The target was a DUF4404 domain-containing protein from Methylococcaceae, or possibly one domain of it. The binding site was a largely helical surface, rich in glutamate, with a few hydrophobic and positively charged side chains.

Target sequence: MAEKEVSEALFKLRTEVEKLEQGHPELRNKLEGLLEKLENRFEAGADGQHLQLVDEVRETVERFEVEHPTATAVVAEFLQVLSSIGV

The binder was a 119-residue nanobody, which met this site with its framework and all three binding loops, CDR1 to CDR3.

Starting sequence: QVKLQESGGGLVQPGGSLRLSCASSVPVSSLSFTGWYRQAPGKQRELVAGIYRNGYAYYADSVKGRFTISRDDAKNTVFLQMNSLTTEDTAVYYCNALLRIRGRRSSYWGQGTQVTVSS

Modelled complex:
Amino acid sequence: MAEKEVSEALFKLRTEVEKLEQGHPELRNKLEGLLEKLENRFEAGADGQHLQLVDEVRETVERFEVEHPTATAVVAEFLQVLSSIGV
Amino acid sequence: QVKLQESGGGLVQPGGSLRLSCASSVPVSSLSFTGWYRQAPGKQRELVAGIYRNGYAYYADSVKGRFTISRDDAKNTVFLQMNSLTTEDTAVYYCNALLRIRGRRSSYWGQGTQVTVSS
């Protein structure tokens, strides 16, 4: 996946995280932490290692979806954008 | 401590242009991400444009084609050029920057600059 498409997806993930600021601040902070890990991995530039991180983040966010049923629309969109990075 | 100072806001007629500046106390080339956010009265804060350290810029759909974010390393400043402004662009605009120090990320915000689009 080209560097431009990855950073575009990361920007979209950030826009989804910001939607949680008022209603779900604890979830917003958890997703922000995961997004920061993804962004750090992207800055490092290694393709193979970012795919393992994407899988770990996906599994974690799927648990958040179960734990936060009032935020499922934002979490589902986060997961959809996340899948566009990892294959 | 990173400090960000926005400037360039003001009153402008619809169809006009403004250029916002975000001056940084650290090299802007070292910022992992710099974003412009806006918040209109009674609305949630919105990320409208961002630029990553690699130089790629991205935009919210509402401003694509009208706004351009850029980074000037020599001036240590991130700019937002806003063209074809409408009354719906009226908001306080905030600069936000993410910087990694020893593997930790910190987020820094400016105080904001008012943009008012009115005839």
């Amino acid at each position: 996946m080209a560097e431009k498409e990855v950073s575009e997806a990361l920007f979209k993930l950030r826009t989804e995280v910001e939607k949680l600021e008022q209603g779900h601040p604890e979830l917003r902070n958890k997703l922000e932490g995961l997004l920061e890990k993804l962004e750090n991995r992207f800055e490092a530039g290694a393709d193979g290692q970012h795919l393992q991180l994407v899988d770990e983040v996906r599994e974690t966010v799927e648990r958040f979806e179960v734990e936060h049923p009032t935020a499922t629309a934002v979490v589902a969109e986060f997961l959809q954008v996340l899948s566009s990075i990892g294959v | 401590q990173v400090k960000l100072q926005e400037s360039g806001g003001g009153l402008v007629q619809p169809g006009g242009s403004l250029r916002l500046s975000c001056a940084s106390s650290v090299p802007v080339s070292s910022l992992s991400f710099t974003g412009w956010y806006r918040q209109a009265p009674g609305k949630q804060r919105e990320l409208v444009a961002g630029i990553y350290r690699n130089g790629y810029a991205y935009y919210a759909d509402s401003v694509k084609g009208r706004f351009t974010i850029s980074r000037d390393d020599a001036k240590n400043t991130v700019f937002l050029q806003m063209n074809s402004l409408t009354t719906e662009d009226t908001a306080v605009y905030y600069c936000n920057a993410l910087l990694r120090i020893r593997g930790r990320r910190s987020s820094y915000w400016g105080q904001g600059t008012q943009v008012t689009v009115s005839s």

Residues are numbered sequentially along each chain, without an antibody numbering scheme. Every structure and binding effect described here was a computational prediction, not a measurement. Each candidate carried replacements in the baseline, meaning the best design so far, and was compared with it.

## Candidate 1: Tyr52Asn + Arg105Leu

Given Tyr52Asn + Arg105Leu, predicted binding dropped sharply, and both were discarded. In CDR2, Tyr52 had rested against the target's Ser7, Leu10 and Phe11. In CDR3, Arg105 had formed salt bridges with the target's Glu39 and Glu43 and a hydrogen bond with Asn40. The candidate had no reliable placement, and the loss could not be divided between the missing ring and the missing charge.

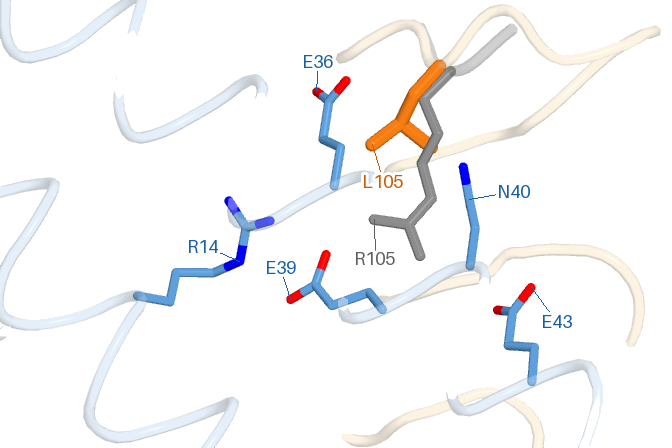
Arg105Leu laid onto the earlier pose, with the old side chain gray, the new one orange, and target residues including Glu39, Asn40 and Glu43 blue. In every panel, a dashed line is a polar contact in that particular model; the description keeps to bonds found in a majority of the models.

## Candidate 2: Leu98Arg

Predicted binding with Leu98Arg worsened greatly, so leucine stayed. This CDR3 residue had only grazed the target's Arg14 and Glu39, and arginine left the docking uncertain. Even on an acidic surface, an added positive charge may be unwelcome next to a residue like Arg14.

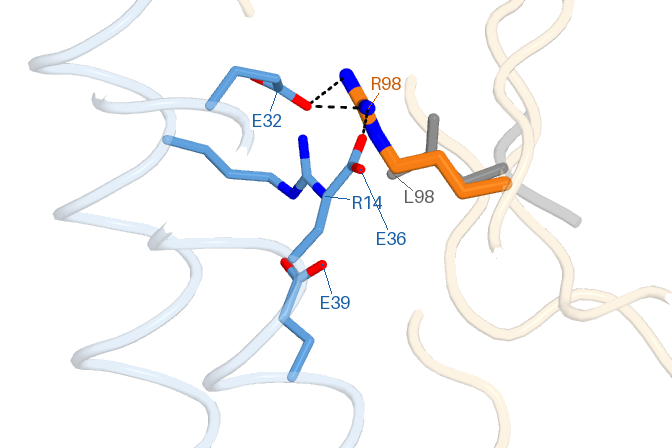
Leu98Arg with target Arg14, Glu32, Glu36 and Glu39.

## Candidate 3: Arg105Lys

Carrying Arg105Lys, the binder was about equal to the baseline in predicted binding, and arginine was retained. Lysine kept the salt bridge to the target's Glu39 and the hydrogen bond to Asn40. It gave up the Glu43 bridge and some packing, but also avoided arginine's close approach to the like-charged target Arg14. Either long, positive side chain seemed adequate.

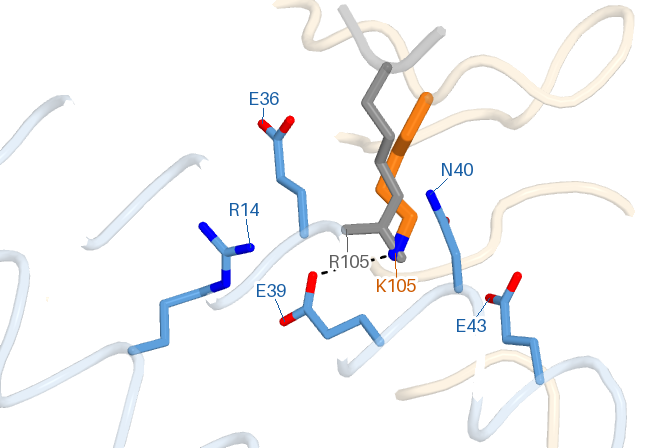
Arg105Lys with target Arg14, Glu39, Asn40 and Glu43.

## Candidate 4: Tyr58Trp

The CDR2 replacement Tyr58Trp was predicted to weaken binding and was set aside. Tyr58 had lain against the target's Ser7, Glu8 and Phe11, hydrogen bonding to Ser7 and the backbone of Lys4 and Glu8. Tryptophan gave no dependable pose, perhaps because its double ring was too bulky for this spot on the helix.

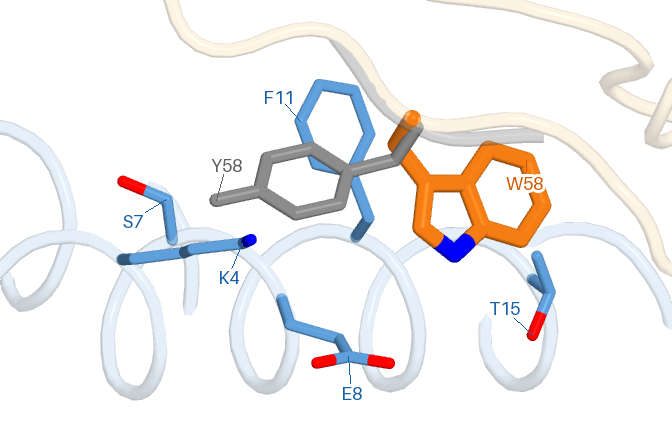
Tyr58Trp with target Lys4, Ser7, Glu8 and Phe11.

## Candidate 5: Leu98Phe

Given Leu98Phe, predicted binding rose, and this candidate became the baseline. Where leucine had hardly reached the target's Arg14, phenylalanine packed against it. An aromatic face can lie favorably along an arginine side chain, which may explain why a neutral ring helped where another positive charge had hurt.

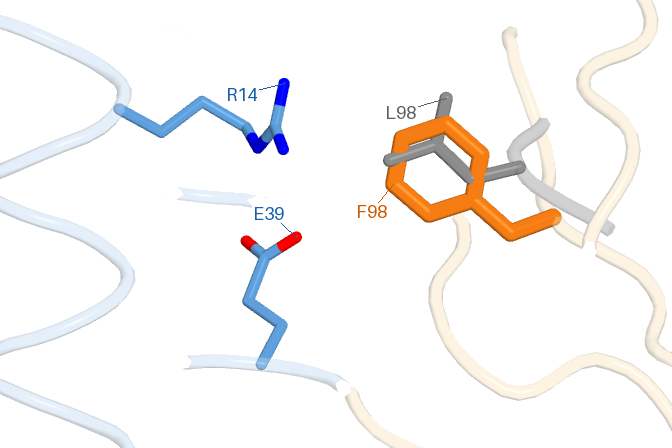
Leu98Phe with target Arg14 and Glu39.

## Candidate 6: Arg105Thr

Predicted binding with Arg105Thr worsened severely, and the replacement was dropped. In the new baseline, Arg105 had formed salt bridges with the target's Glu36 and Glu39. Threonine yielded no trustworthy complex, presumably because it lacked both the reach and the charge that lysine had preserved.

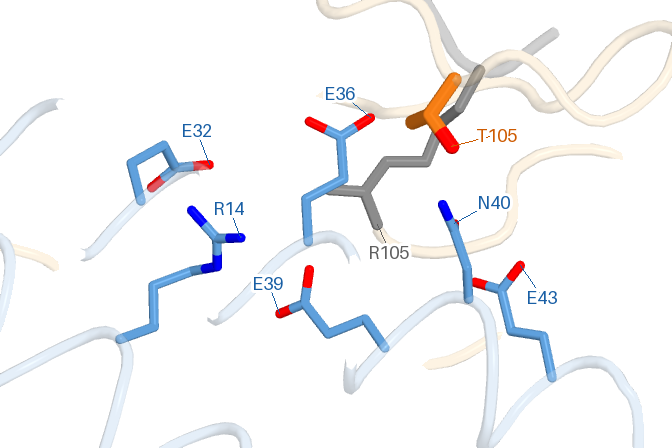
Arg105Thr laid onto the earlier pose, with target Glu36, Glu39 and their neighbors.

## Candidate 7: Tyr52Asn

Carrying Tyr52Asn, the binder fell far below the baseline in predicted binding, so tyrosine stayed. Tyr52 had packed against the target's Ser7 and hydrogen bonded to the Phe11 backbone. With asparagine, the binder could not be placed confidently; the short amide probably could not cover the same surface. This replacement was thus damaging even without Arg105Leu.

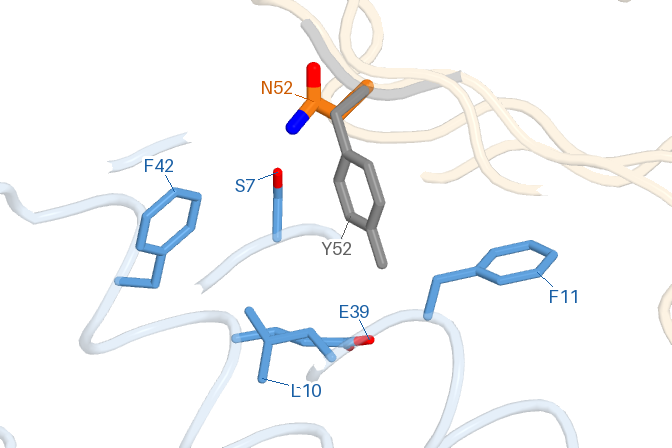
Tyr52Asn laid onto the earlier pose, with target Ser7, Leu10 and Phe11.

## Candidate 8: Tyr58Arg

In CDR2, Tyr58Arg left predicted binding about as it was and was not adopted. Arginine reproduced tyrosine's hydrogen bonds to the target's Ser7 and Lys4 backbone, and packed along Lys4, Ser7, Glu8 and Phe11. Nearby, the binder's Tyr52 and Asn54 gained contact with target Phe42, while its Asn54 lost target Glu3 and its Leu47 lost target Thr15. A long, flexible chain could apparently stand in for the ring.

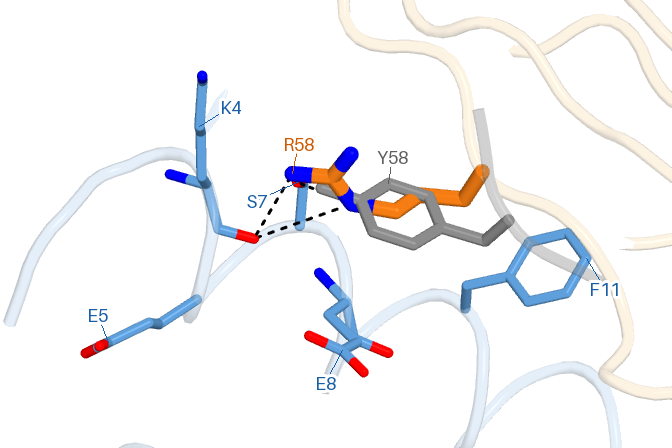
Tyr58Arg with target Lys4, Ser7, Glu8 and Phe11.

## Candidate 9: Tyr58Val

Given Tyr58Val, predicted binding dropped, and the baseline stood. Valine still touched the target's Ser7, Glu8 and Phe11, but made no hydrogen bonds and did not reach Lys4. The binder again lost its contacts from Asn54 to target Glu3 and from Leu47 to target Thr15. Since arginine had shared those two losses without penalty, valine's shortness was the likelier problem.

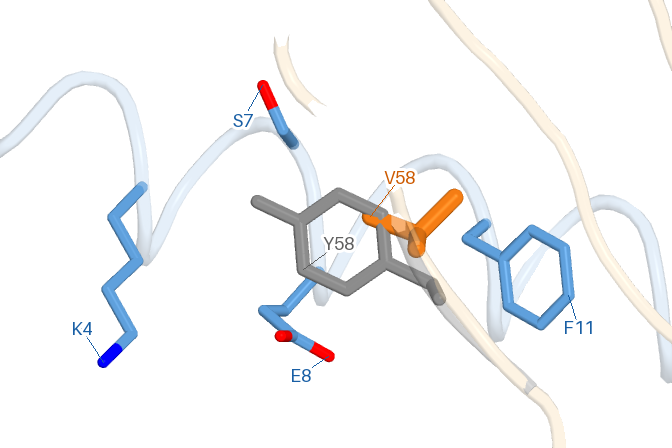
Tyr58Val with target Lys4, Ser7, Glu8 and Phe11.

## Candidate 10: Tyr58Phe

Predicted binding with Tyr58Phe improved, and it joined Leu98Phe in the baseline. Removing the hydroxyl ended this residue's hydrogen bonds, but the ring packed against the target's Lys4 as well as Ser7, Glu8 and Phe11. The binder's Asn54 picked up a hydrogen bond to target Ser7, and its Arg105 a salt bridge to target Glu32. Fit along the helix seemed to matter more than the hydroxyl.

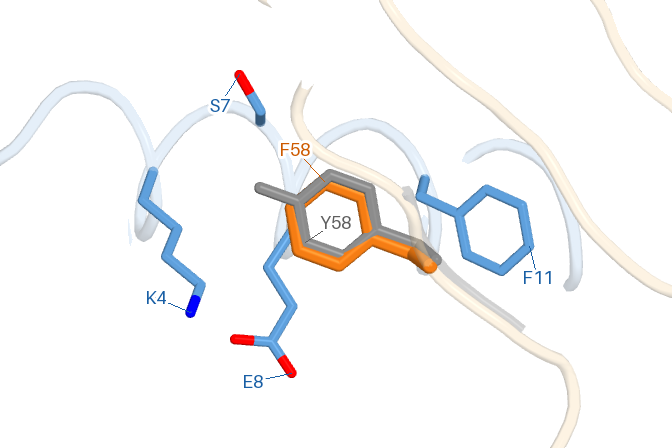
Tyr58Phe with target Lys4, Ser7, Glu8 and Phe11.

## Candidate 11: Arg105His

Carrying Arg105His, the binder was heavily impaired in predicted binding, and arginine remained. Arg105 had been pairing with the target's Glu32, Glu36 and Glu39, whereas histidine produced no convincing pose. Shorter and mostly uncharged at neutral pH, it probably shared threonine's inability to engage this acidic cluster.

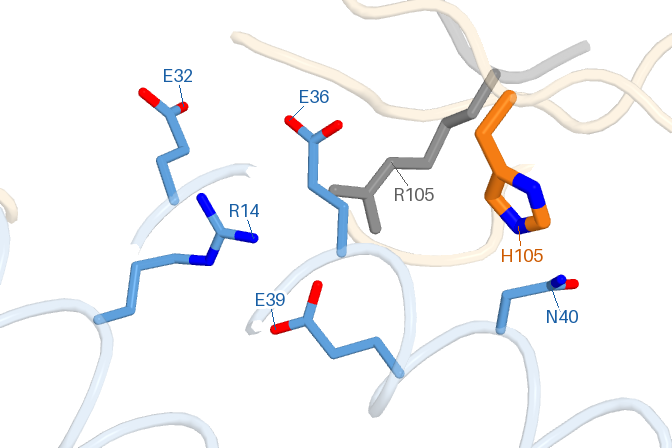
Arg105His with target Glu32, Glu36 and Glu39.

## Candidate 12: Tyr56Ile

The CDR2 replacement Tyr56Ile was predicted to weaken binding greatly and was discarded. Tyr56 had rested on the target's Glu3 and Lys4, and with isoleucine the docking became unreliable. A flat ring can cover the hydrocarbon stems of such charged residues, which a compact, branched side chain may do poorly.

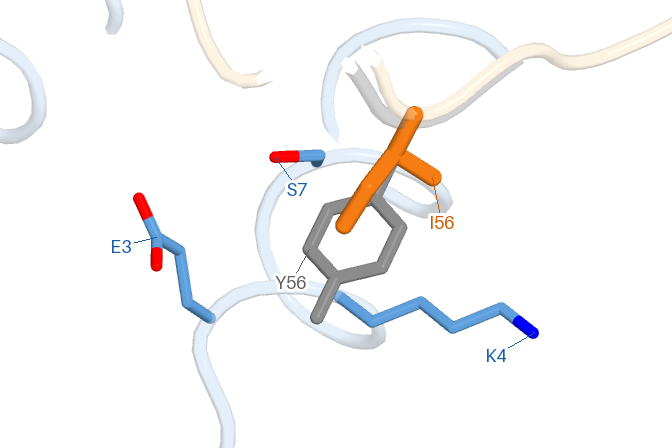
Tyr56Ile laid onto the earlier pose, with target Glu3, Lys4 and Ser7.

## Candidate 13: Gly50Asn

Given Gly50Asn, predicted binding dropped steeply, so glycine stayed at this CDR2 position. Glycine had only brushed the target's Phe11, and asparagine packed against it. However, the binder's Phe33 and Tyr52 both lost their packing on Phe11, and its Gln44 lost packing on target Lys19. The new side chain seemed to intrude on space that Phe11 needed, gaining a contact at the expense of better ones.

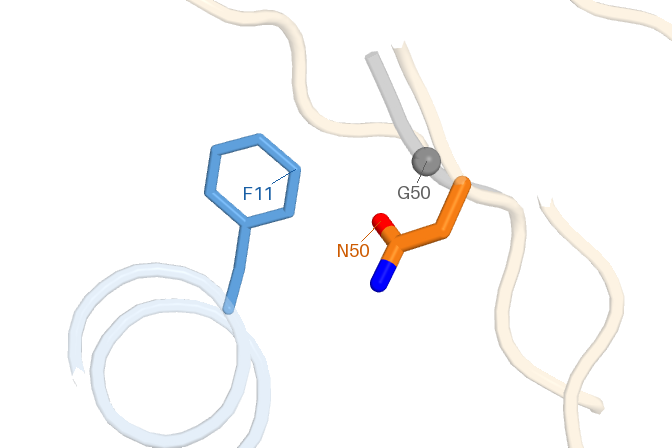
Gly50Asn with target Phe11.

## Candidate 14: Gly50Arg

Predicted binding with Gly50Arg worsened drastically, and it too was dropped. Glycine's faint contact with the target's Phe11 gave way to a complex with no credible pose. This larger, charged side chain supported the inference that position 50 had little room to spare.

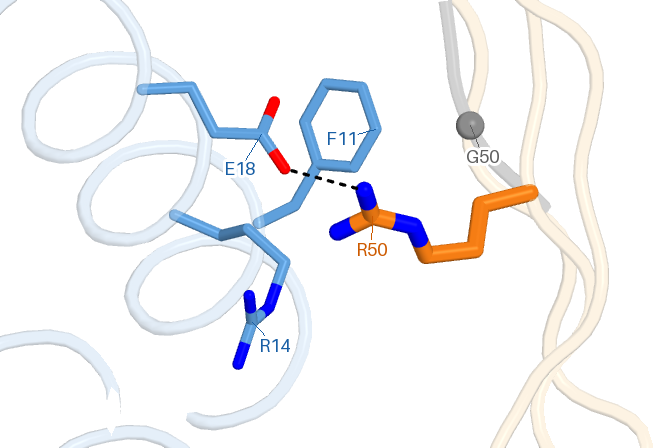
Gly50Arg with target Phe11, Arg14 and Glu18.

## Candidate 15: Tyr59Thr + Arg100Asn

Carrying Tyr59Thr + Arg100Asn, the binder improved in predicted binding and became the baseline. Position 59 in CDR2 only skimmed the target's Phe11, before and after. In CDR3, Asn100 kept arginine's hydrogen bond to target Asn40 and exchanged the Glu43 salt bridge for a hydrogen bond, as suits an amide that can both donate and accept.

Elsewhere, the binder's framework Arg45 gained packing and a backbone hydrogen bond with target Glu21. Its Arg105 gained a hydrogen bond to target Asn40 but lost the bridges to Glu32 and Glu36. Neither replacement was tried alone, so neither could be given the credit.

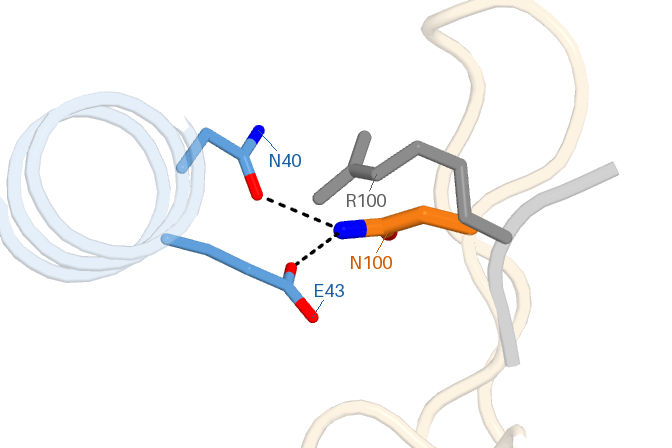
Arg100Asn with target Asn40 and Glu43.

## Candidate 16: Arg53Lys

In CDR2, Arg53Lys left predicted binding essentially unchanged and was not carried forward. Lysine preserved arginine's salt bridge to the target's Glu43 and also packed against it. The binder's Tyr52 gained a hydrogen bond to target Glu39, while its Arg45 lost packing and the backbone hydrogen bond with target Glu21. Either positive side chain appeared to serve.

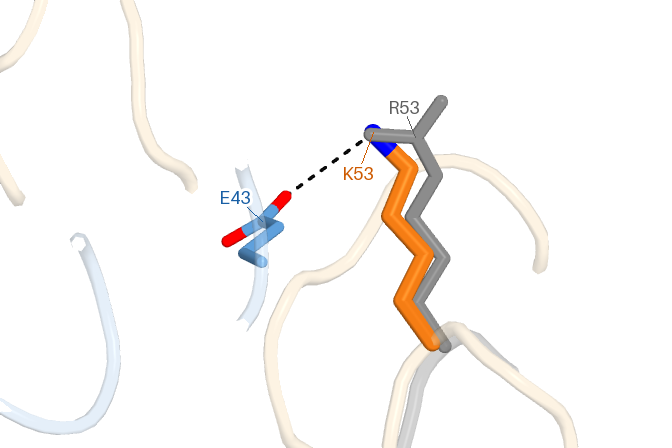
Arg53Lys with target Glu43.

## Candidate 17: Tyr56Phe

Given Tyr56Phe, predicted binding stayed level, and tyrosine was kept. Phenylalanine maintained the packing on the target's Glu3 and Lys4 and added Ser7, while the binder's Arg45 lost its backbone hydrogen bond to target Glu21. Set beside the isoleucine result, this suggested that the ring mattered and the hydroxyl was dispensable.

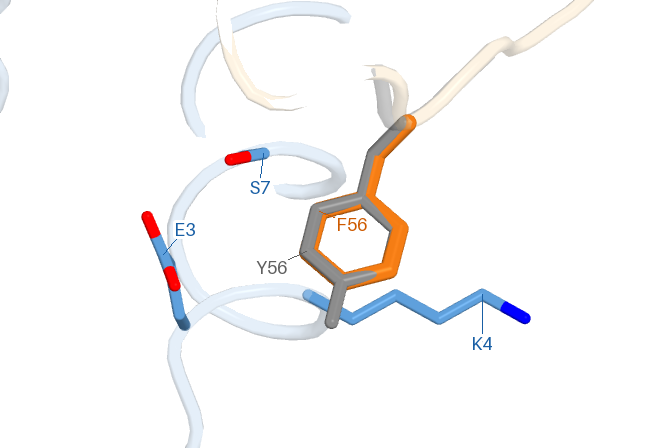
Tyr56Phe with target Glu3, Lys4 and Ser7.

## What the target wanted

The best design was candidate 15, carrying Tyr58Phe + Tyr59Thr + Leu98Phe + Arg100Asn. It had a confidently modelled interface and was predicted to bind far better than the starting nanobody.

Final sequence: QVKLQESGGGLVQPGGSLRLSCASSVPVSSLSFTGWYRQAPGKQRELVAGIYRNGYAFTADSVKGRFTISRDDAKNTVFLQMNSLTTEDTAVYYCNAFLNIRGRRSSYWGQGTQVTVSS

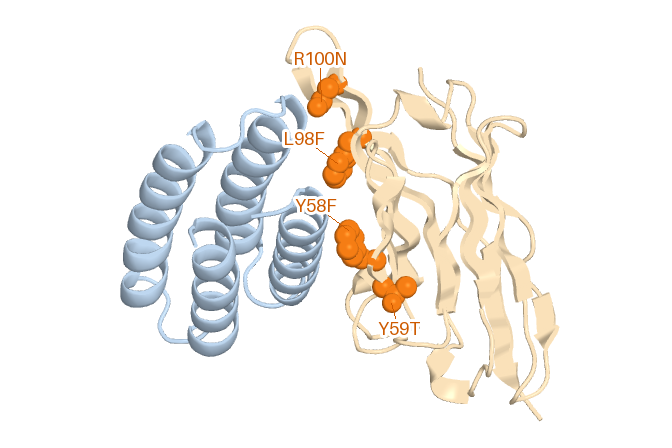
The final complex, with the target pale blue, the binder pale orange, and side chains that differ from the start as orange spheres.

The predictions favored aromatic cover along the target's helix from Glu3 to Arg14. On the binder, that meant tyrosine at 52, tyrosine or phenylalanine at 56, and phenylalanine at 58 and 98, with glycine at 50 apparently leaving room for target Phe11. The binder's Phe33 and Leu47 also packed around target Phe11 and Arg14, and its Arg45 paired with target Glu18 and Glu21, though these positions were never varied.

Toward the target's Glu39, Asn40 and Glu43, the predictions favored arginine or lysine at binder positions 105 and 53, while neutral asparagine served at 100 in combination with Thr59. They argued against short, uncharged residues at 105, losing the ring at 52 or 56, valine or tryptophan at 58, arginine at 98, and filling the space at 50.